# Side-chain replacements in an antibody Fv against a deaminase domain protein

The site on this CMP/dCMP-type deaminase domain-containing protein, from the 50 kb inversion clade, posed a problem of mixed chemistry. Acidic and basic side chains lay among nonpolar ones on a helical surface, beside a short strand and several loops. A binder had to cover the hydrophobic groups without burying unpaired charges.

Target sequence: MKTVMEEINVIKAKDGTVAVASAFAGHKEAIKDRDHKFLRKAIEEAYKGVECEDGGPFGAIIVCNDEIVAASHNMVLRNTDPTAHAEVTVIREACRKLKQIELSECEIYASCEPCPMCFGAIHLSRVKVRSKIWAL

Starting Fv: VH: EVQLVESGAEVVKPGASVKMSCKASGYTFTKYIMHWIKQTPGQGLEWIGAIFGGSSYKSYTQKFKVKATLTSDKSSSTAYMQLSSLTSEDSAVYFCARYDFLELKAFDYWGQGTSVTVSS VL: DIVMTQSPASLTVSLGQRATISCRASKSLSGSDISFIHWYQQRPGQPPKLLIYLADELESGVPARFNGSGSGTDFTLNIHPVEEEDAATYYCQHVTILLATFGSGTKLEIK

Computed backbone of the complex, before any changes:
Amino acid sequence: MKTVMEEINVIKAKDGTVAVASAFAGHKEAIKDRDHKFLRKAIEEAYKGVECEDGGPFGAIIVCNDEIVAASHNMVLRNTDPTAHAEVTVIREACRKLKQIELSECEIYASCEPCPMCFGAIHLSRVKVRSKIWAL
Amino acid sequence: EVQLVESGAEVVKPGASVKMSCKASGYTFTKYIMHWIKQTPGQGLEWIGAIFGGSSYKSYTQKFKVKATLTSDKSSSTAYMQLSSLTSEDSAVYFCARYDFLELKAFDYWGQGTSVTVSS
Amino acid sequence: DIVMTQSPASLTVSLGQRATISCRASKSLSGSDISFIHWYQQRPGQPPKLLIYLADELESGVPARFNGSGSGTDFTLNIHPVEEEDAATYYCQHVTILLATFGSGTKLEIK
């Protein structure tokens, strides 16, 4: 069983894994399950946006300390704003809620690969990209 | 149980249009995406496009953007594909398939296929 | 568009041996530890049937002799041991919310 104190004392590896060889296989499965859970939440936002006609089927969430801080979808049609992509919208919402301009302790999950504008927003806000579903 | 039942085979002349259907049952139609796939001998499976069951949102391969029109009727849980300006190259079997995007489970159920033959 | 290059186009495998089918994508299909690639089996006269989703997840009712693996751009379907009912055409597929692309197919024959 993990505790908060155990996670605080863990030496970080470059790929986000802990330096514990005996738990390596279980650690990979837990990361995959966590990524699937949060990606599913981003997809739920994409569906929500299309159902309510706010924009195209694009959703994103921002996760900080294993908690979803913001969830948003494409708002291009609702806001009459061609830049209101899910990623930009969710970054603005997370920054507002946390009262910060940097999200370096946070991760972003998106239902589709971010466009160049959205990658720029991700870069400026320092949020870490955790998952993507390919779109061309 | 989940079923996708497609409309029957079509034999049509060049230049005509055909509209085929895919009736879904056994699940909540509006929570899934319906995809359409063309299969000809020698080319295998070719993706045409998709339509959301819960909205009119659609996506097409560039090749089919003019050729195909996707619609749906939520009240009958039925997806439709119309092909226009038919040529012999459109002779194929056309499948509908359900995509569970929310659970990331690929095309788990397929219709039986609609055969379209374009003959002069 | 992502191009899925599947090889070989056909193969013949002895009963009980291993069949290996490769699929290469023109662009990485992996984020983190999730890969958006799927495998289908199609017997003559039938629609395709889902075998494996997300690179390595076995669909319900599919025998354990089917195994998917790979990451990034390179993915593999293994069938071991091969049985007579495995004679079919196999397709890899990438799908997103907006797009889908199939590999060209691999015809498996049993000798």

All structures and binding effects described here were computed, not measured in a laboratory. Binder residues carry the prefix H: (heavy chain) or L: (light chain), and target residues have none. Numbering is sequential along each chain and follows no antibody scheme. Each trial was compared with the baseline, the best design up to that point.

## Trial 1: L:D33S

L:Asp33, in CDR-L1, originally rested against Lys32. The L:D33S mutant was predicted to bind more avidly than the starting design and became the baseline. Serine touched Ile31 as well as Lys32 and formed hydrogen bonds with Asp35. A small hydroxyl probably suited this acidic neighbour better than a carboxylate held close to the backbone.

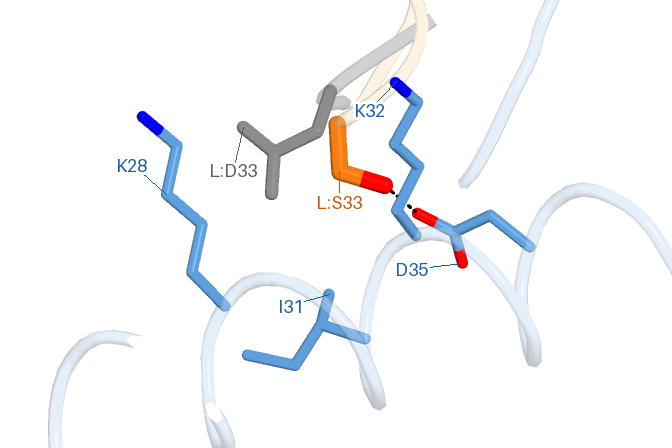
L:D33S, with the old side chain in gray, the new one in orange, and target residues Ile31, Lys32 and Asp35 in blue. The close-ups each come from a single predicted structure, whose polar contacts are dashed; the discussion ignores those that don't recur across predictions.

## Trial 2: L:S33E

Glutamate replaced L:Ser33, which had contacted Ile31, Lys32 and Asp35. The modelled interaction was essentially unaffected, and the baseline kept serine. Glutamate still touched Ile31 and Lys32 but lost the hydrogen bonds to Asp35. Neither those bonds nor charge removal alone therefore explained trial 1. The longer glutamate may have placed its charge more comfortably than aspartate could.

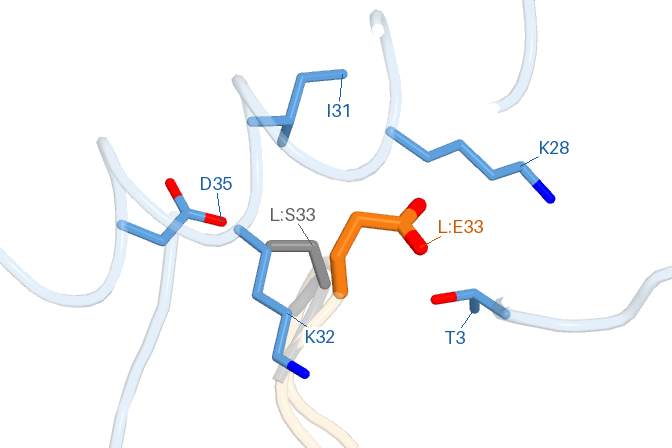
L:S33E beside target residues Ile31, Lys32 and Asp35.

## Trial 3: H:F52L + L:I34L

H:Phe52, in CDR-H2, lay against Tyr47 and Pro57, while L:Ile34, in CDR-L1, met Asp35 and His36. The double-leucine variant was expected to bind more strongly, and both replacements were carried forward. Each leucine kept the earlier partners, with H:Leu52 adding Val50 and L:Leu34 adding Lys32. H:Tyr57 also reached Val50 and hydrogen-bonded to the Gly55 backbone. A closer fit was the likely reason, although neither replacement could be credited alone.

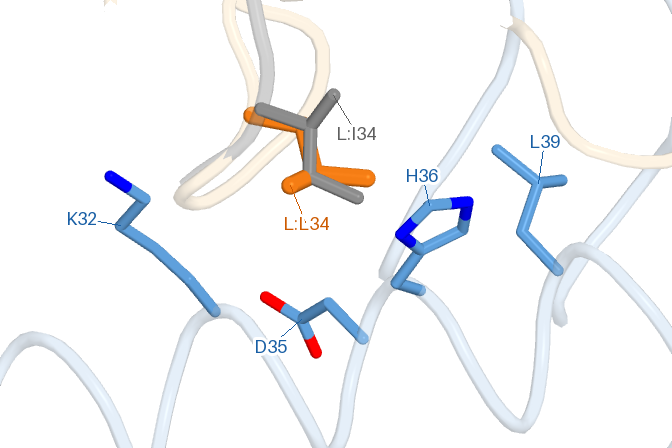
L:I34L among target residues Lys32, Asp35, His36 and Leu39.

## Trial 4: H:F101M + L:I97L

H:Phe101, in CDR-H3, spanned Ile43, Tyr47 and Ile133, and L:Ile97, in CDR-L3, touched Pro57. The computed call for this pair was worse binding, so the baseline stood. Methionine lost Ile133, whereas L:Leu97 added Phe58 and Cys112. Losing the ring that linked helix to strand may have outweighed those gains, but the two effects were not separated.

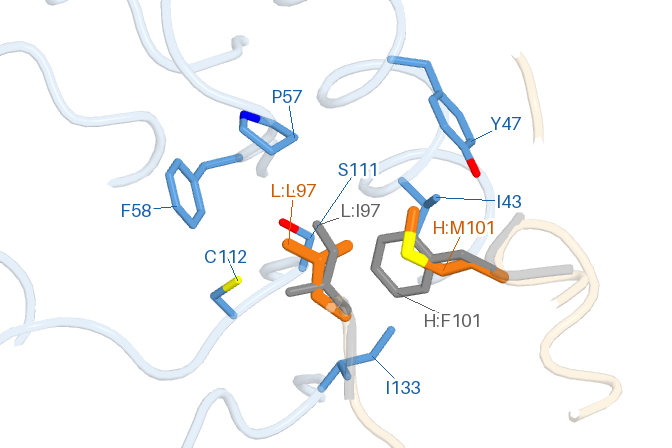
H:F101M + L:I97L with target residues Ile43, Tyr47, Pro57, Phe58, Cys112 and Ile133.

## Trial 5: H:I33P + L:L99E

H:Ile33, in CDR-H1, only grazed Tyr47, and L:Leu99, in CDR-L3, leaned on Leu136. With proline and glutamate introduced, predicted affinity rose, and both entered the baseline. Proline remained marginal to the interface, and glutamate retained Leu136. Elsewhere, H:Leu104 gained Ile133 and L:Thr101 gained Leu136. Contacts at the replaced positions did not explain the improvement, which may have come from a small shift in how the binder sat.

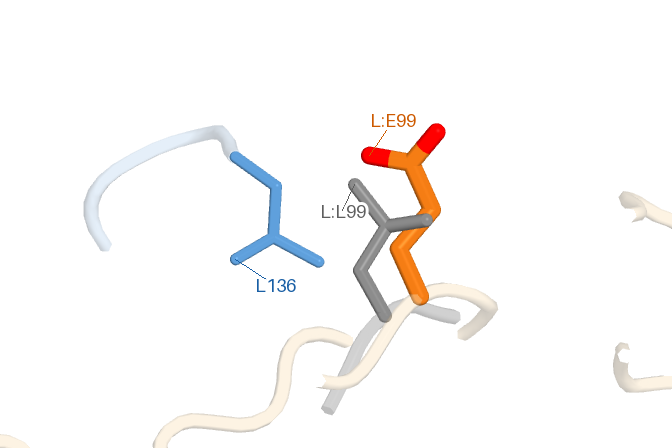
L:L99E next to target residue Leu136.

## Trial 6: H:L104I + L:L29S

H:Leu104, in CDR-H3, nestled among Leu39, Ile43 and Ile133, while L:Leu29, in CDR-L1, scarcely reached Trp134. Together, the replacements made the binder bind worse in the prediction and were dropped. Isoleucine traded Ile133 for His36. L:Ser29 touched Trp134, but the nearby salt bridge from L:Lys27 to Glu113 disappeared. Either isoleucine's branching near the backbone or a rearranged CDR-L1 could have been responsible.

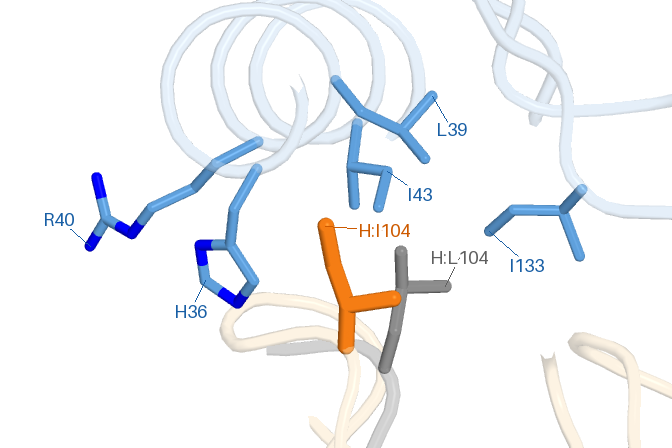
H:L104I among target residues His36, Leu39, Ile43 and Ile133.

## Trial 7: H:F101Y

This replacement added a hydroxyl to H:Phe101, the ring between Ile43, Tyr47 and Ile133. The mutant was predicted to bind far less avidly than the baseline and was not kept. Tyrosine touched Glu44 instead of Ile133. Hydrogen bonds from H:Lys31 to Tyr47 and from H:Tyr57 to the Gly55 and Gly56 backbone were also lost. As the only change, the hydroxyl accounted for the decline, probably because this snug, nonpolar spot could not accept it without displacing neighbouring loops.

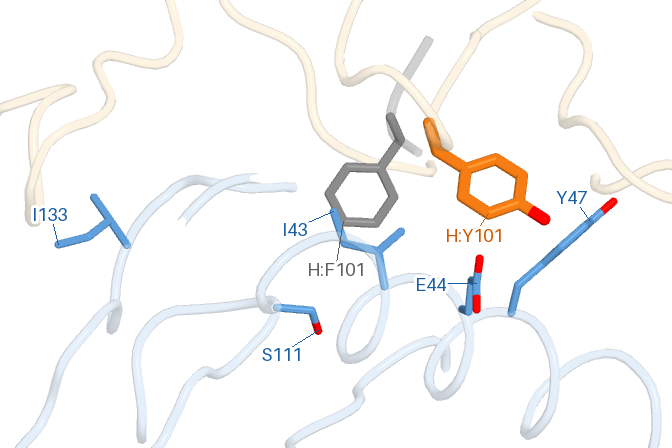
H:F101Y with target residues Ile43, Glu44, Tyr47 and Ile133.

## Trial 8: L:S32W + L:L34E

In CDR-L1, L:Ser32 hydrogen-bonded to the backbone and side chain of Arg130, and L:Leu34 covered Lys32, Asp35 and His36. The modelled interaction suffered greatly, and the baseline was retained. Tryptophan lay against Val129 and Arg130 without serine's hydrogen bonds. Glutamate formed a salt bridge with Lys32 and a hydrogen bond to His36 but left Asp35. These new bonds apparently could not repay the lost ones or the cost of partly burying a charge.

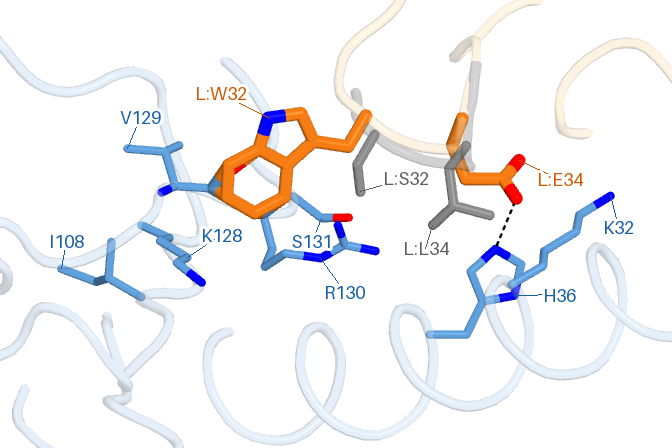
L:S32W + L:L34E near target residues Lys32, His36, Val129 and Arg130.

## Trial 9: H:F101A + H:L102E

H:Phe101 contacted Ile43, Tyr47 and Ile133, and its neighbour H:Leu102 lay along Arg40 and Ile43. The variant was expected to bind much less strongly and was set aside. Alanine reached only Tyr47, and glutamate made just a backbone hydrogen bond to Arg40, with no salt bridge. H:Leu104 also lost Ile133. The pair probably stripped too much nonpolar surface from CDR-H3.

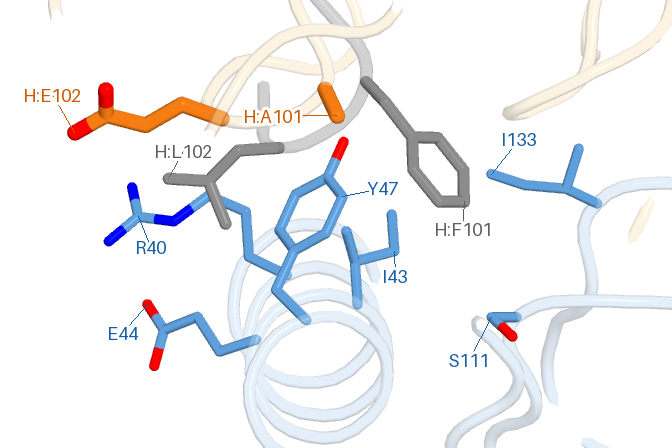
H:F101A + H:L102E facing target residues Arg40, Ile43, Tyr47 and Ile133.

## Trial 10: H:L104G + L:S32R

Glycine replaced H:Leu104, the partner of Leu39, Ile43 and Ile133, and arginine replaced L:Ser32 at Arg130. The computed verdict was worse binding, leaving the baseline unchanged. Glycine merely brushed His36, and H:Phe101 lost Ile133. Arginine formed salt bridges with Asp35 and Glu107 but also approached the positive charges of Arg34 and Arg130. Its mixed electrostatics seemingly did not offset the space left by leucine.

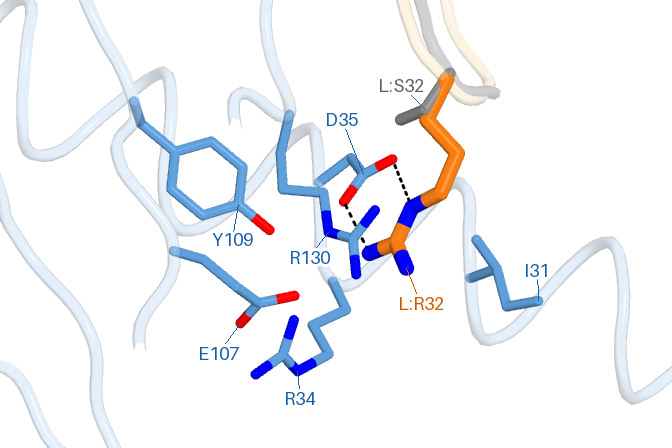
L:S32R among target residues Ile31, Arg34, Asp35, Glu107 and Arg130.

## Trial 11: H:F101D + L:F36L

Both phenylalanines touched Ile133. H:Phe101 also met Ile43 and Tyr47, while L:Phe36, in CDR-L1, met Leu39, Lys132 and Trp134. With both replaced, predicted affinity fell sharply, and neither change was kept. Aspartate contacted only Tyr47, to which it hydrogen-bonded, and leucine retained only Ile133. Reduced hydrophobic coverage between helix and strand was the likely cause, although each replacement's share was unknown.

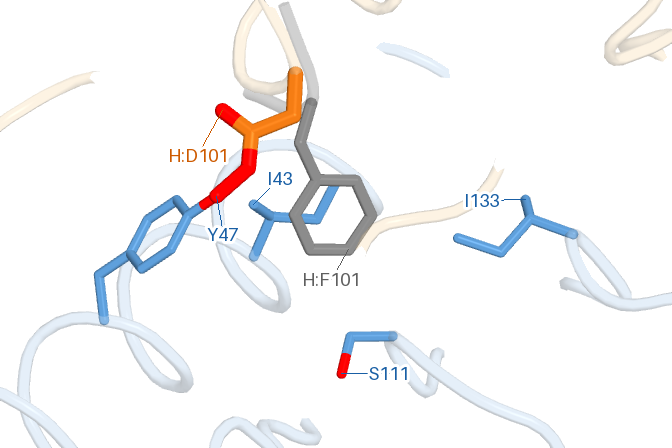
H:F101D beside target residues Ile43, Tyr47 and Ile133.

## Trial 12: L:G31P + L:F36W

L:Gly31, in CDR-L1, made glancing contact with Trp134, while L:Phe36 engaged Leu39, Lys132, Ile133 and Trp134. The pair made the binder bind far worse in the model and was rejected. Proline only skimmed the stretch from Arg130 to Ile133, and tryptophan held Leu39 alone. L:Ile2 and L:Glu99 both lost Leu136. The larger ring, the stiffer backbone or both may have pushed the light chain off the strand.

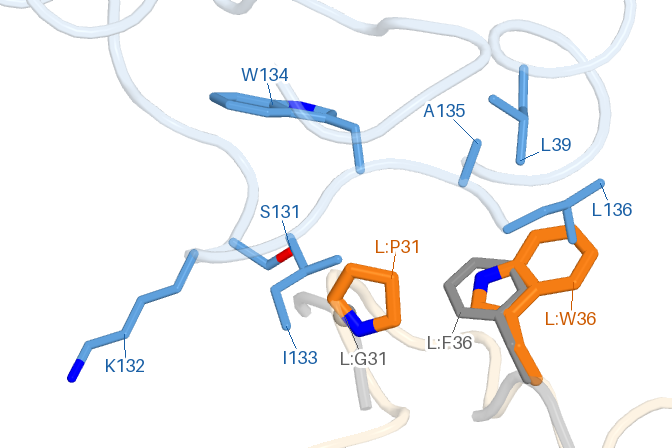
L:G31P + L:F36W with target residues Leu39 and Ser131 through Leu136.

## Trial 13: H:L104E + L:L34I

Glutamate replaced H:Leu104 amid Leu39, Ile43 and Ile133, and L:Leu34, against Lys32, Asp35 and His36, reverted to isoleucine. The mutant was predicted to bind less avidly than the baseline, which remained in place. Glutamate lost Ile133, and isoleucine lost Lys32. A carboxylate among aliphatic side chains was plausibly costly, though the reversion may also have contributed.

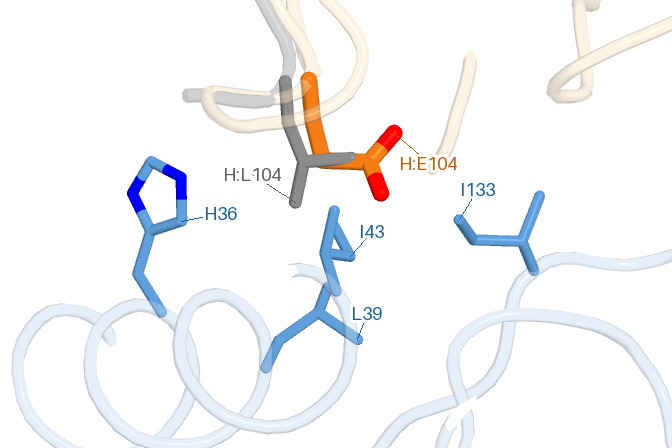
H:L104E among target residues His36, Leu39, Ile43 and Ile133.

## Trial 14: L:S28V + L:L29F

L:Ser28 and L:Leu29, in CDR-L1, both sat at the fringe of Trp134. The computed interaction suffered, and the variant was not adopted. Valine barely reached Trp134, and phenylalanine only grazed Ile133. L:Ser32 meanwhile lost its packing against Arg130 and its hydrogen bond to that residue's backbone. The added bulk may have disturbed the loop without gaining useful contact.

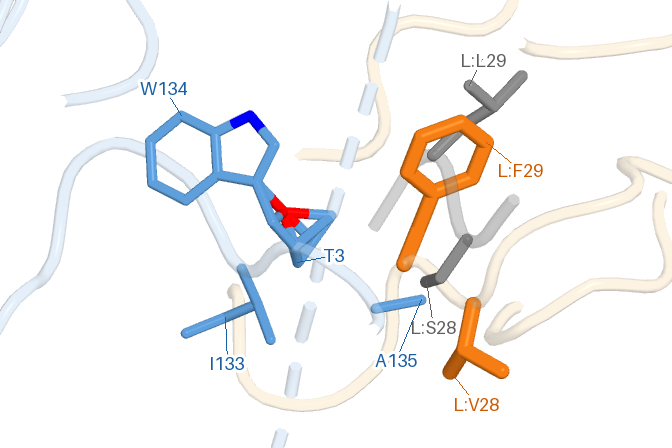
L:S28V + L:L29F near target residues Ile133, Trp134 and Ala135.

## Final design: H:I33P + H:F52L + L:D33S + L:I34L + L:L99E

The best design was the baseline established in trial 5. It was predicted to bind far better than the starting Fv, and its interface was modelled with confidence.

Final Fv: VH: EVQLVESGAEVVKPGASVKMSCKASGYTFTKYPMHWIKQTPGQGLEWIGAILGGSSYKSYTQKFKVKATLTSDKSSSTAYMQLSSLTSEDSAVYFCARYDFLELKAFDYWGQGTSVTVSS VL: DIVMTQSPASLTVSLGQRATISCRASKSLSGSSLSFIHWYQQRPGQPPKLLIYLADELESGVPARFNGSGSGTDFTLNIHPVEEEDAATYYCQHVTILEATFGSGTKLEIK

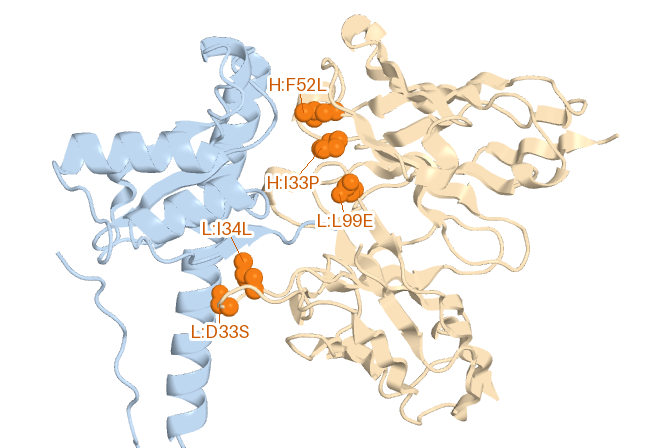
The final complex, with the target in pale blue, the binder in pale orange and the side chains that differ from the start as orange spheres.

The predictions favored a hydrophobic core linking the target's helix to Ile133, built from phenylalanines at H:101 and L:36 and leucine at H:104, with H:Leu102 alongside. Evidence was most direct for H:Phe101, since the others were changed only in pairs. Around this core, the favored design had leucines at H:52 and L:34, a small hydrogen-bonding serine at L:32, and serine at L:33, where glutamate did about as well and aspartate did worse. H:Pro33 and L:Glu99 helped as a pair, for unclear reasons. Salt bridges from H:Glu103 to Arg40, L:Lys27 to Glu113, and L:Asp56 and L:Glu57 to Lys32 flanked the core but were not tested directly.

The predictions disfavored variants that shrank, enlarged or added polarity to the core, as well as those that crowded CDR-L1. Variants that gained salt bridges while giving up close-fitting side chains were also predicted to bind less well.